The target was Cas2, a CRISPR-associated endoribonuclease from the Patescibacteria group. Its binding site was largely helical, with aromatic and aliphatic side chains lying among lysines, arginines and a few acidic residues.

Target sequence: MKRNEIGEKILSGLCDLFSTAEIIFSRDSLWKKMQRLGGAPDRRSFMRSFNSLQRSGFWRLSKKGSYQLTTKGIAKLERLGFSRSIKKQKWDGLWRIIIFDISEDKKAAREALRQKLKRFGFYHLQKSVFVLPYDCEKEIAALADFFEANDSIEYITAKTLGNKEREIKDFFNL

The starting design was a helical minibinder of 81 residues: MNDDEATPEEEKDFDKKFKRFKALIEEYEKNRGGSKELKEKLKKKIRFAYFIVVFLPYKSLFDRVLDNTEALDAYYSIMKE

On the binder's second helix, Phe48 and Phe51 rested against target Phe147 and Leu143, respectively, and Phe55 lay on target Glu78, Arg79 and Phe82. The following loop and helices ran along the target from Arg79 back to Thr71. Every structure and binding outcome described here came from computed models of the interface, and none was measured. Each mutant was compared with its parent, the best design up to that point.

The first mutant combined Tyr58→Pro, in the loop, with Lys59→Thr, at the start of the third helix, and it ranked better than the starting design. Tyr58 had lain against target Arg119 and hydrogen-bonded to it, whereas proline only grazed target Arg79 and Arg119. Lys59 had placed a positive charge near target Lys76, while the neutral threonine formed a hydrogen bond with target Arg79. Binder Arg47 also gained contact with target Phe146. Trading repulsion for a hydrogen bond plausibly helped, although the two changes were not separated. Both were carried forward in the new parent.

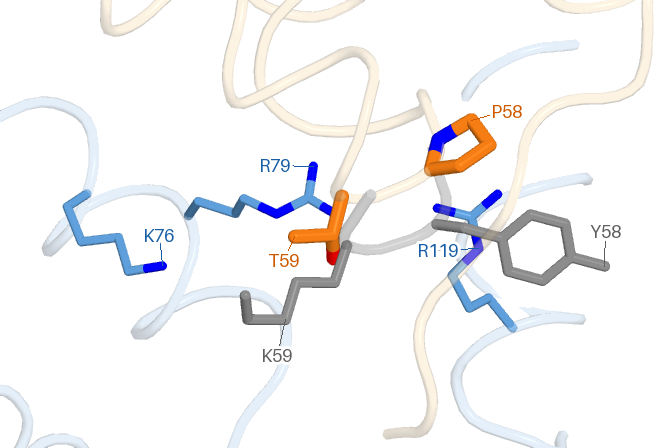
Tyr58→Pro and Lys59→Thr near target Lys76, Arg79 and Arg119, with old side chains in gray, new ones in orange and target residues in blue. Only one of the repeated predictions is pictured each time, with dashes for its possible hydrogen bonds; the discussion ignores those that don't recur across predictions.

With Tyr50→Ile, in the second helix, predicted affinity was far lower, and the mutant could not be placed reliably on the target. The tyrosine had hydrogen-bonded to target Glu78 while leaning on target Phe146. Isoleucine has neither a hydroxyl nor a flat ring, so it probably could not fill either role.

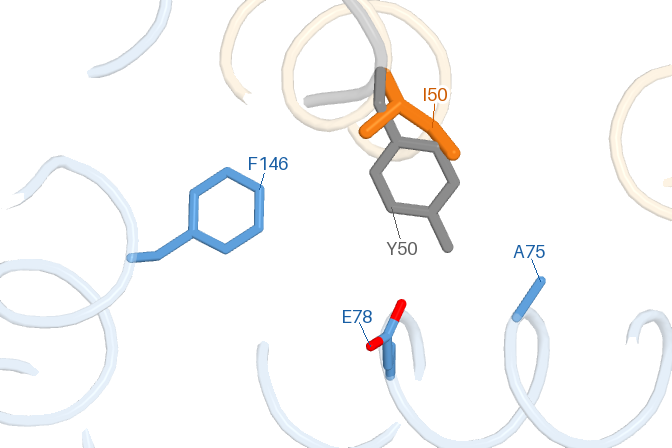
Tyr50→Ile, laid onto the parent's pose, beside target Ala75, Glu78 and Phe146.

Pairing Phe62→Tyr with Leu72→Asp was computed to be highly unfavorable and left the binding mode uncertain. In the parent's third helix, Phe62 had lain along target Lys76 and Arg79, whose long side chains offer nonpolar surface beneath their charged tips. Leu72, in the fourth helix, had covered target Thr71 and Ala75. Both changes made a nonpolar contact more polar, and either could have been responsible.

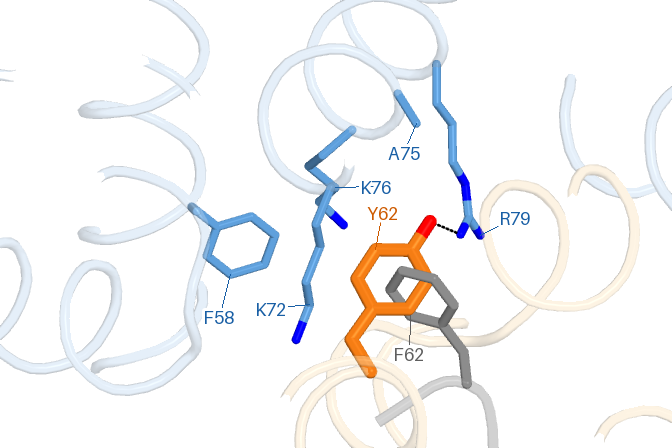
Phe62→Tyr among target Lys72, Ala75, Lys76 and Arg79.

A mutant carrying Arg47→Gly and Phe62→Tyr ranked far worse, with no dependable model of the complex. Glycine removed the second-helix side chain that had rested on target Phe146, and it can also destabilize a helix. Its effect could not be distinguished from that of the added hydroxyl near target Lys76 and Arg79.

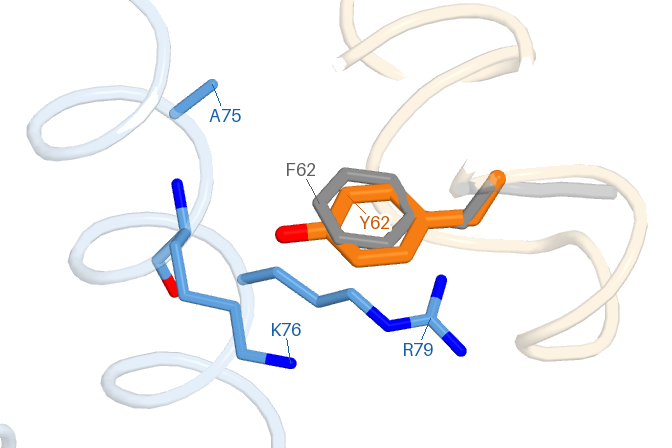
Phe62→Tyr, superimposed on the parent's pose, with target Ala75, Lys76 and Arg79.

Arg47→Glu together with Leu72→Val gave a much lower predicted affinity and no settled pose. The first change reversed the charge beside target Phe146. The second shortened the side chain over target Thr71 and Ala75, perhaps leaving it out of reach, but neither was examined alone.

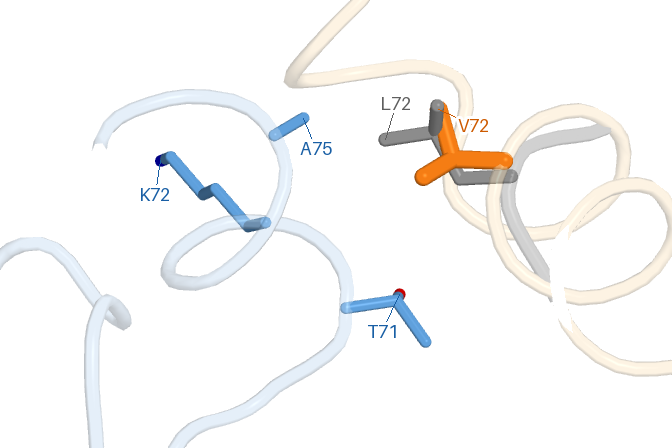
Leu72→Val, laid onto the parent's pose, next to target Thr71, Lys72 and Ala75.

The combination of Phe55→Ile and Pro57→Arg ranked worse, and its position on the target was unresolved. The ring of Phe55 had spanned target Glu78, Arg79, Phe82 and Phe146, a surface that isoleucine would be expected to cover less fully. Pro57, in the loop, had accepted a backbone hydrogen bond from target Arg79. Arginine there may have loosened the loop and brought positive charge into an already basic region.

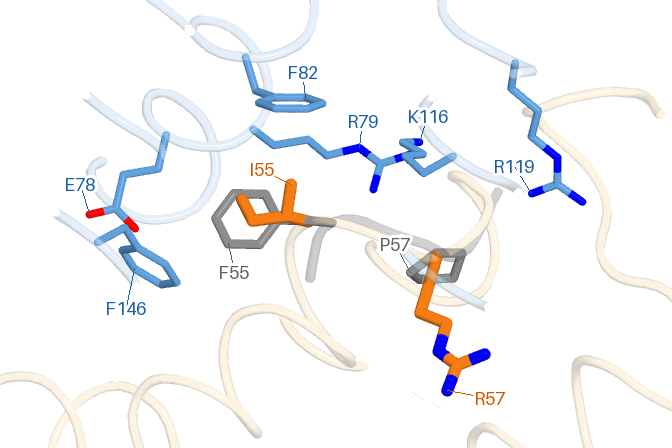
Phe55→Ile and Pro57→Arg with target Glu78, Arg79, Phe82, Lys116, Arg119 and Phe146.

When Pro57→Ile was joined with Leu72→Pro, the mutant ranked far worse and gave no trustworthy complex. Losing the loop proline may have disturbed the backbone bond to target Arg79. Meanwhile, proline in the fourth helix would remove the leucine's contact with target Thr71 and Ala75 and could distort the helix itself.

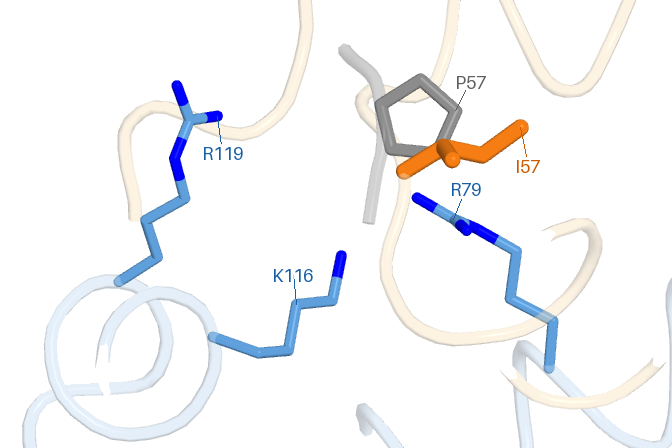
Pro57→Ile near target Arg79, Lys116 and Arg119.

Adding two hydroxyls, through Phe48→Tyr and Phe62→Tyr, was computed to be unfavorable. Tyr48 kept the old contacts with target Ala109 and Phe147 and added target Phe146. Tyr62 stayed against target Lys76 and Arg79 and hydrogen-bonded to the target backbone at Ala75 and Lys76. Binder Asp67 gained a salt bridge to target Lys72, but binder Thr59 lost its bond to target Arg79. That loss may have mattered, though the contacts did not clearly account for the result.

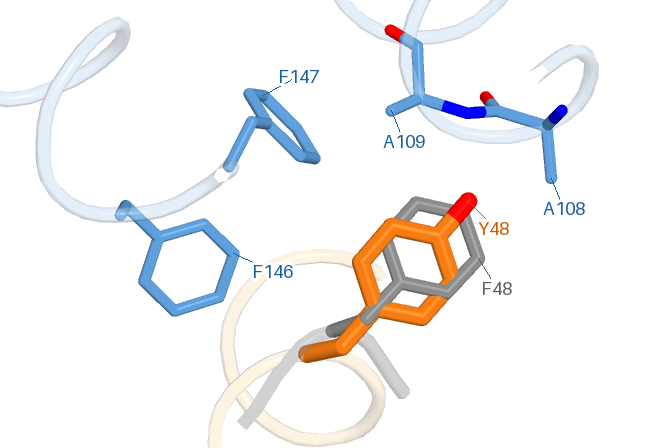
Phe48→Tyr beside target Ala108, Ala109, Phe146 and Phe147.

Predicted affinity was lower for Phe51→Met with Val54→Phe, both in the second helix. Methionine retained contact with target Phe146 and Phe147 but not with target Leu143. Phe54 kept the valine's backbone bond to target Arg79 and reached target Ala75. Elsewhere, binder Asp67 paired with target Lys72, while binder Phe48 came away from target Phe147. The larger residue at position 54 may have altered how the helix sat, but the changes were not isolated.

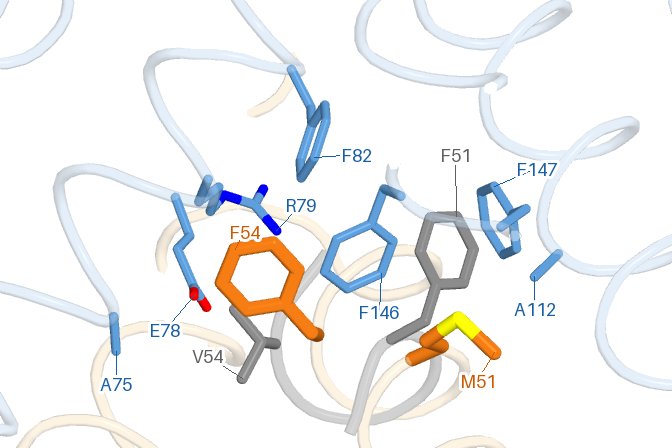
Phe51→Met and Val54→Phe with target Ala75, Arg79, Phe82, Phe146 and Phe147.

Arg47→Trp left the ranking essentially unchanged. The pose shifted, and the tryptophan lay on target Lys138 and Glu139, whereas the arginine had met target Phe146. Binder Phe51 exchanged target Phe146 for Phe82, Phe120 and Glu139, and binder Phe48 lost target Ala109 and Phe147. Gains and losses apparently balanced, and the parent was retained.

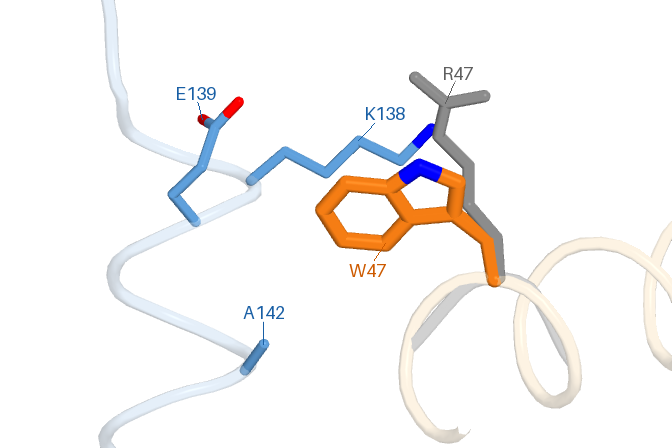
Arg47→Trp near target Lys138, Glu139 and Ala142, with the old binder laid onto the new pose.

The single change Leu66→His, in the third helix, ranked worse. Leucine had rested against target Lys72, but histidine made no persistent contact. Target Ala75 lost binder Leu72 and met binder Val54 and Phe62 instead, and binder Phe55 gained a backbone bond to target Arg79. The lysine's hydrocarbon stem probably suited an aliphatic partner better than a polar ring.

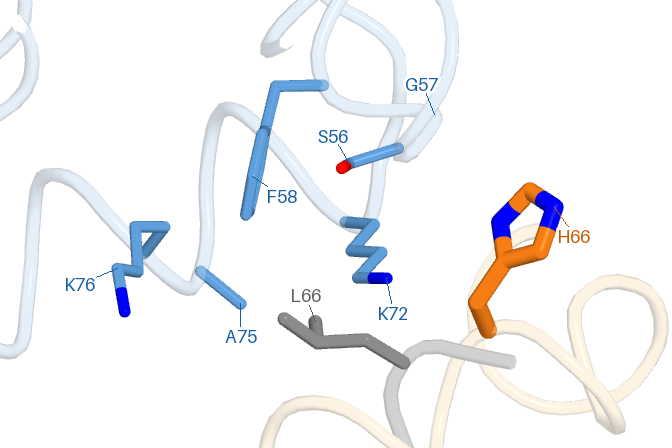
Leu66→His with target Phe58, Lys72, Ala75 and Lys76.

For Phe55→Asp, predicted affinity fell sharply, and no convincing pose emerged. A small charged group replaced the ring that had covered target Glu78, Arg79, Phe82 and Phe146. Since the isoleucine-containing mutant had also fared poorly, the likely need was for broad aromatic contact, with repulsion from target Glu78 a possible further cost of aspartate.

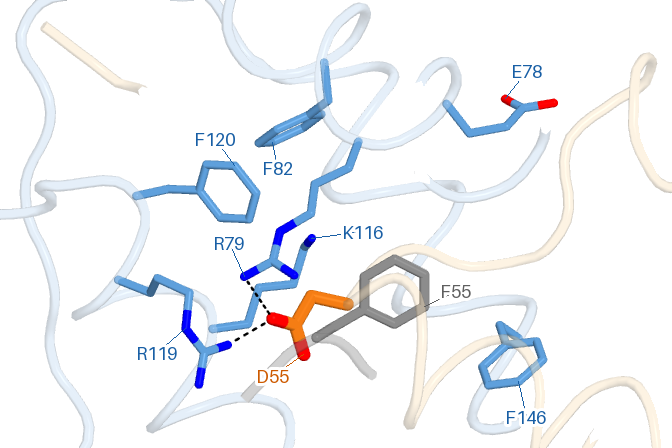
Phe55→Asp amid target Glu78, Arg79, Phe82, Phe120 and Phe146.

Phe62→Tyr combined with Asp73→His was computed to be strongly unfavorable, and the binding mode was undefined. Asp73, in the fourth helix, had hydrogen-bonded to target Thr71, and Phe62 had lain on target Lys76 and Arg79. Every mutant containing Tyr62 had now ranked worse, which cast suspicion on it, although it never appeared alone.

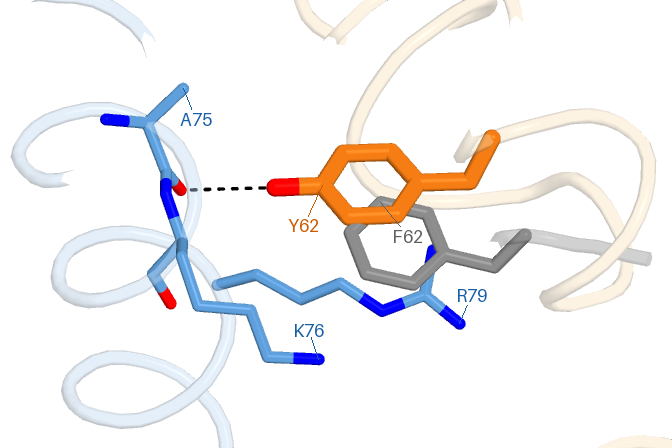
Phe62→Tyr against target Ala75, Lys76 and Arg79.

Phe51→Gly ranked far better than the parent. The phenylalanine had contacted target Leu143, Phe146 and Phe147, whereas glycine scarcely met the two rings. However, binder Leu56 now reached target Phe147, and binder Asn2 and Glu5 formed backbone hydrogen bonds with target Arg119. Removing bulk may have let the binder seat more closely, something the long methionine tried earlier would not have allowed. This mutant became the parent.

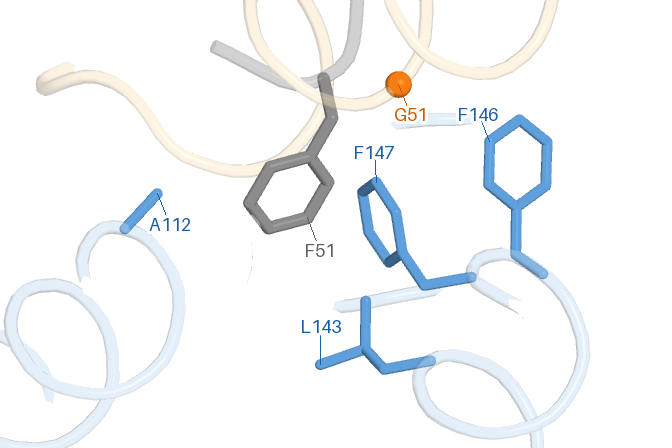
Phe51→Gly facing target Ala112, Leu143, Phe146 and Phe147.

With Glu10→Leu in the first helix and Ile52→Leu in the second, predicted affinity was higher. Leu10 gave up the glutamate's salt bridge to target Arg119 and only brushed that residue. Ile52 had hardly reached target Phe147, but leucine settled against target Ala108, Ala109 and Phe147. Binder Leu56 gained a backbone bond to target Arg119 as Asn2 and Glu5 lost theirs, and binder Arg47 lost a salt bridge to target Glu148. Better nonpolar packing plausibly outweighed these losses, although neither change could be credited alone. Both were kept.

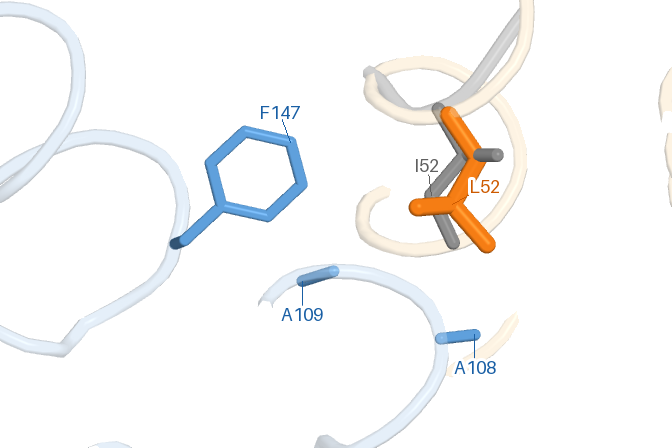
Ile52→Leu beside target Ala108, Ala109 and Phe147.

This mutant was the best overall, carrying Glu10→Leu, Phe51→Gly, Ile52→Leu, Tyr58→Pro and Lys59→Thr. It ranked far better than the starting design, and its interface was predicted with confidence.

Final sequence: MNDDEATPELEKDFDKKFKRFKALIEEYEKNRGGSKELKEKLKKKIRFAYGLVVFLPPTSLFDRVLDNTEALDAYYSIMKE

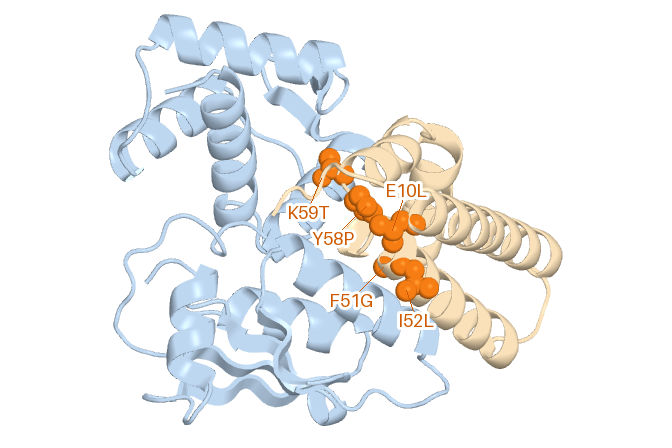
The final complex, with the target in pale blue, the binder in pale orange and side chains that differ from the start as orange spheres.

The predictions favored a binder that covered the nonpolar surface around target Phe146 and Phe147 without crowding it. Single changes gave the clearest support for tyrosine at binder position 50, bonded to target Glu78, phenylalanine at 55, minimal bulk at 51 and leucine at 66. Binder Phe48, Leu52 and Leu56 completed the packing around target Phe147. The basic residues were met by binder Thr59 and the Val54 and Pro57 backbone at target Arg79, and by binder Asp3, which bridged target Arg79, Lys116 and Arg119. Binder Phe62, Leu72, Asp73 and Tyr76 held the helix bearing target Thr71.

The models argued against losing the rings at binder positions 50 and 55 or placing histidine at 66. Less certainly, because these were varied only in pairs, they disfavored positive charge at 57 or 59, tyrosine at 62, and replacement of binder Pro57 or Leu72.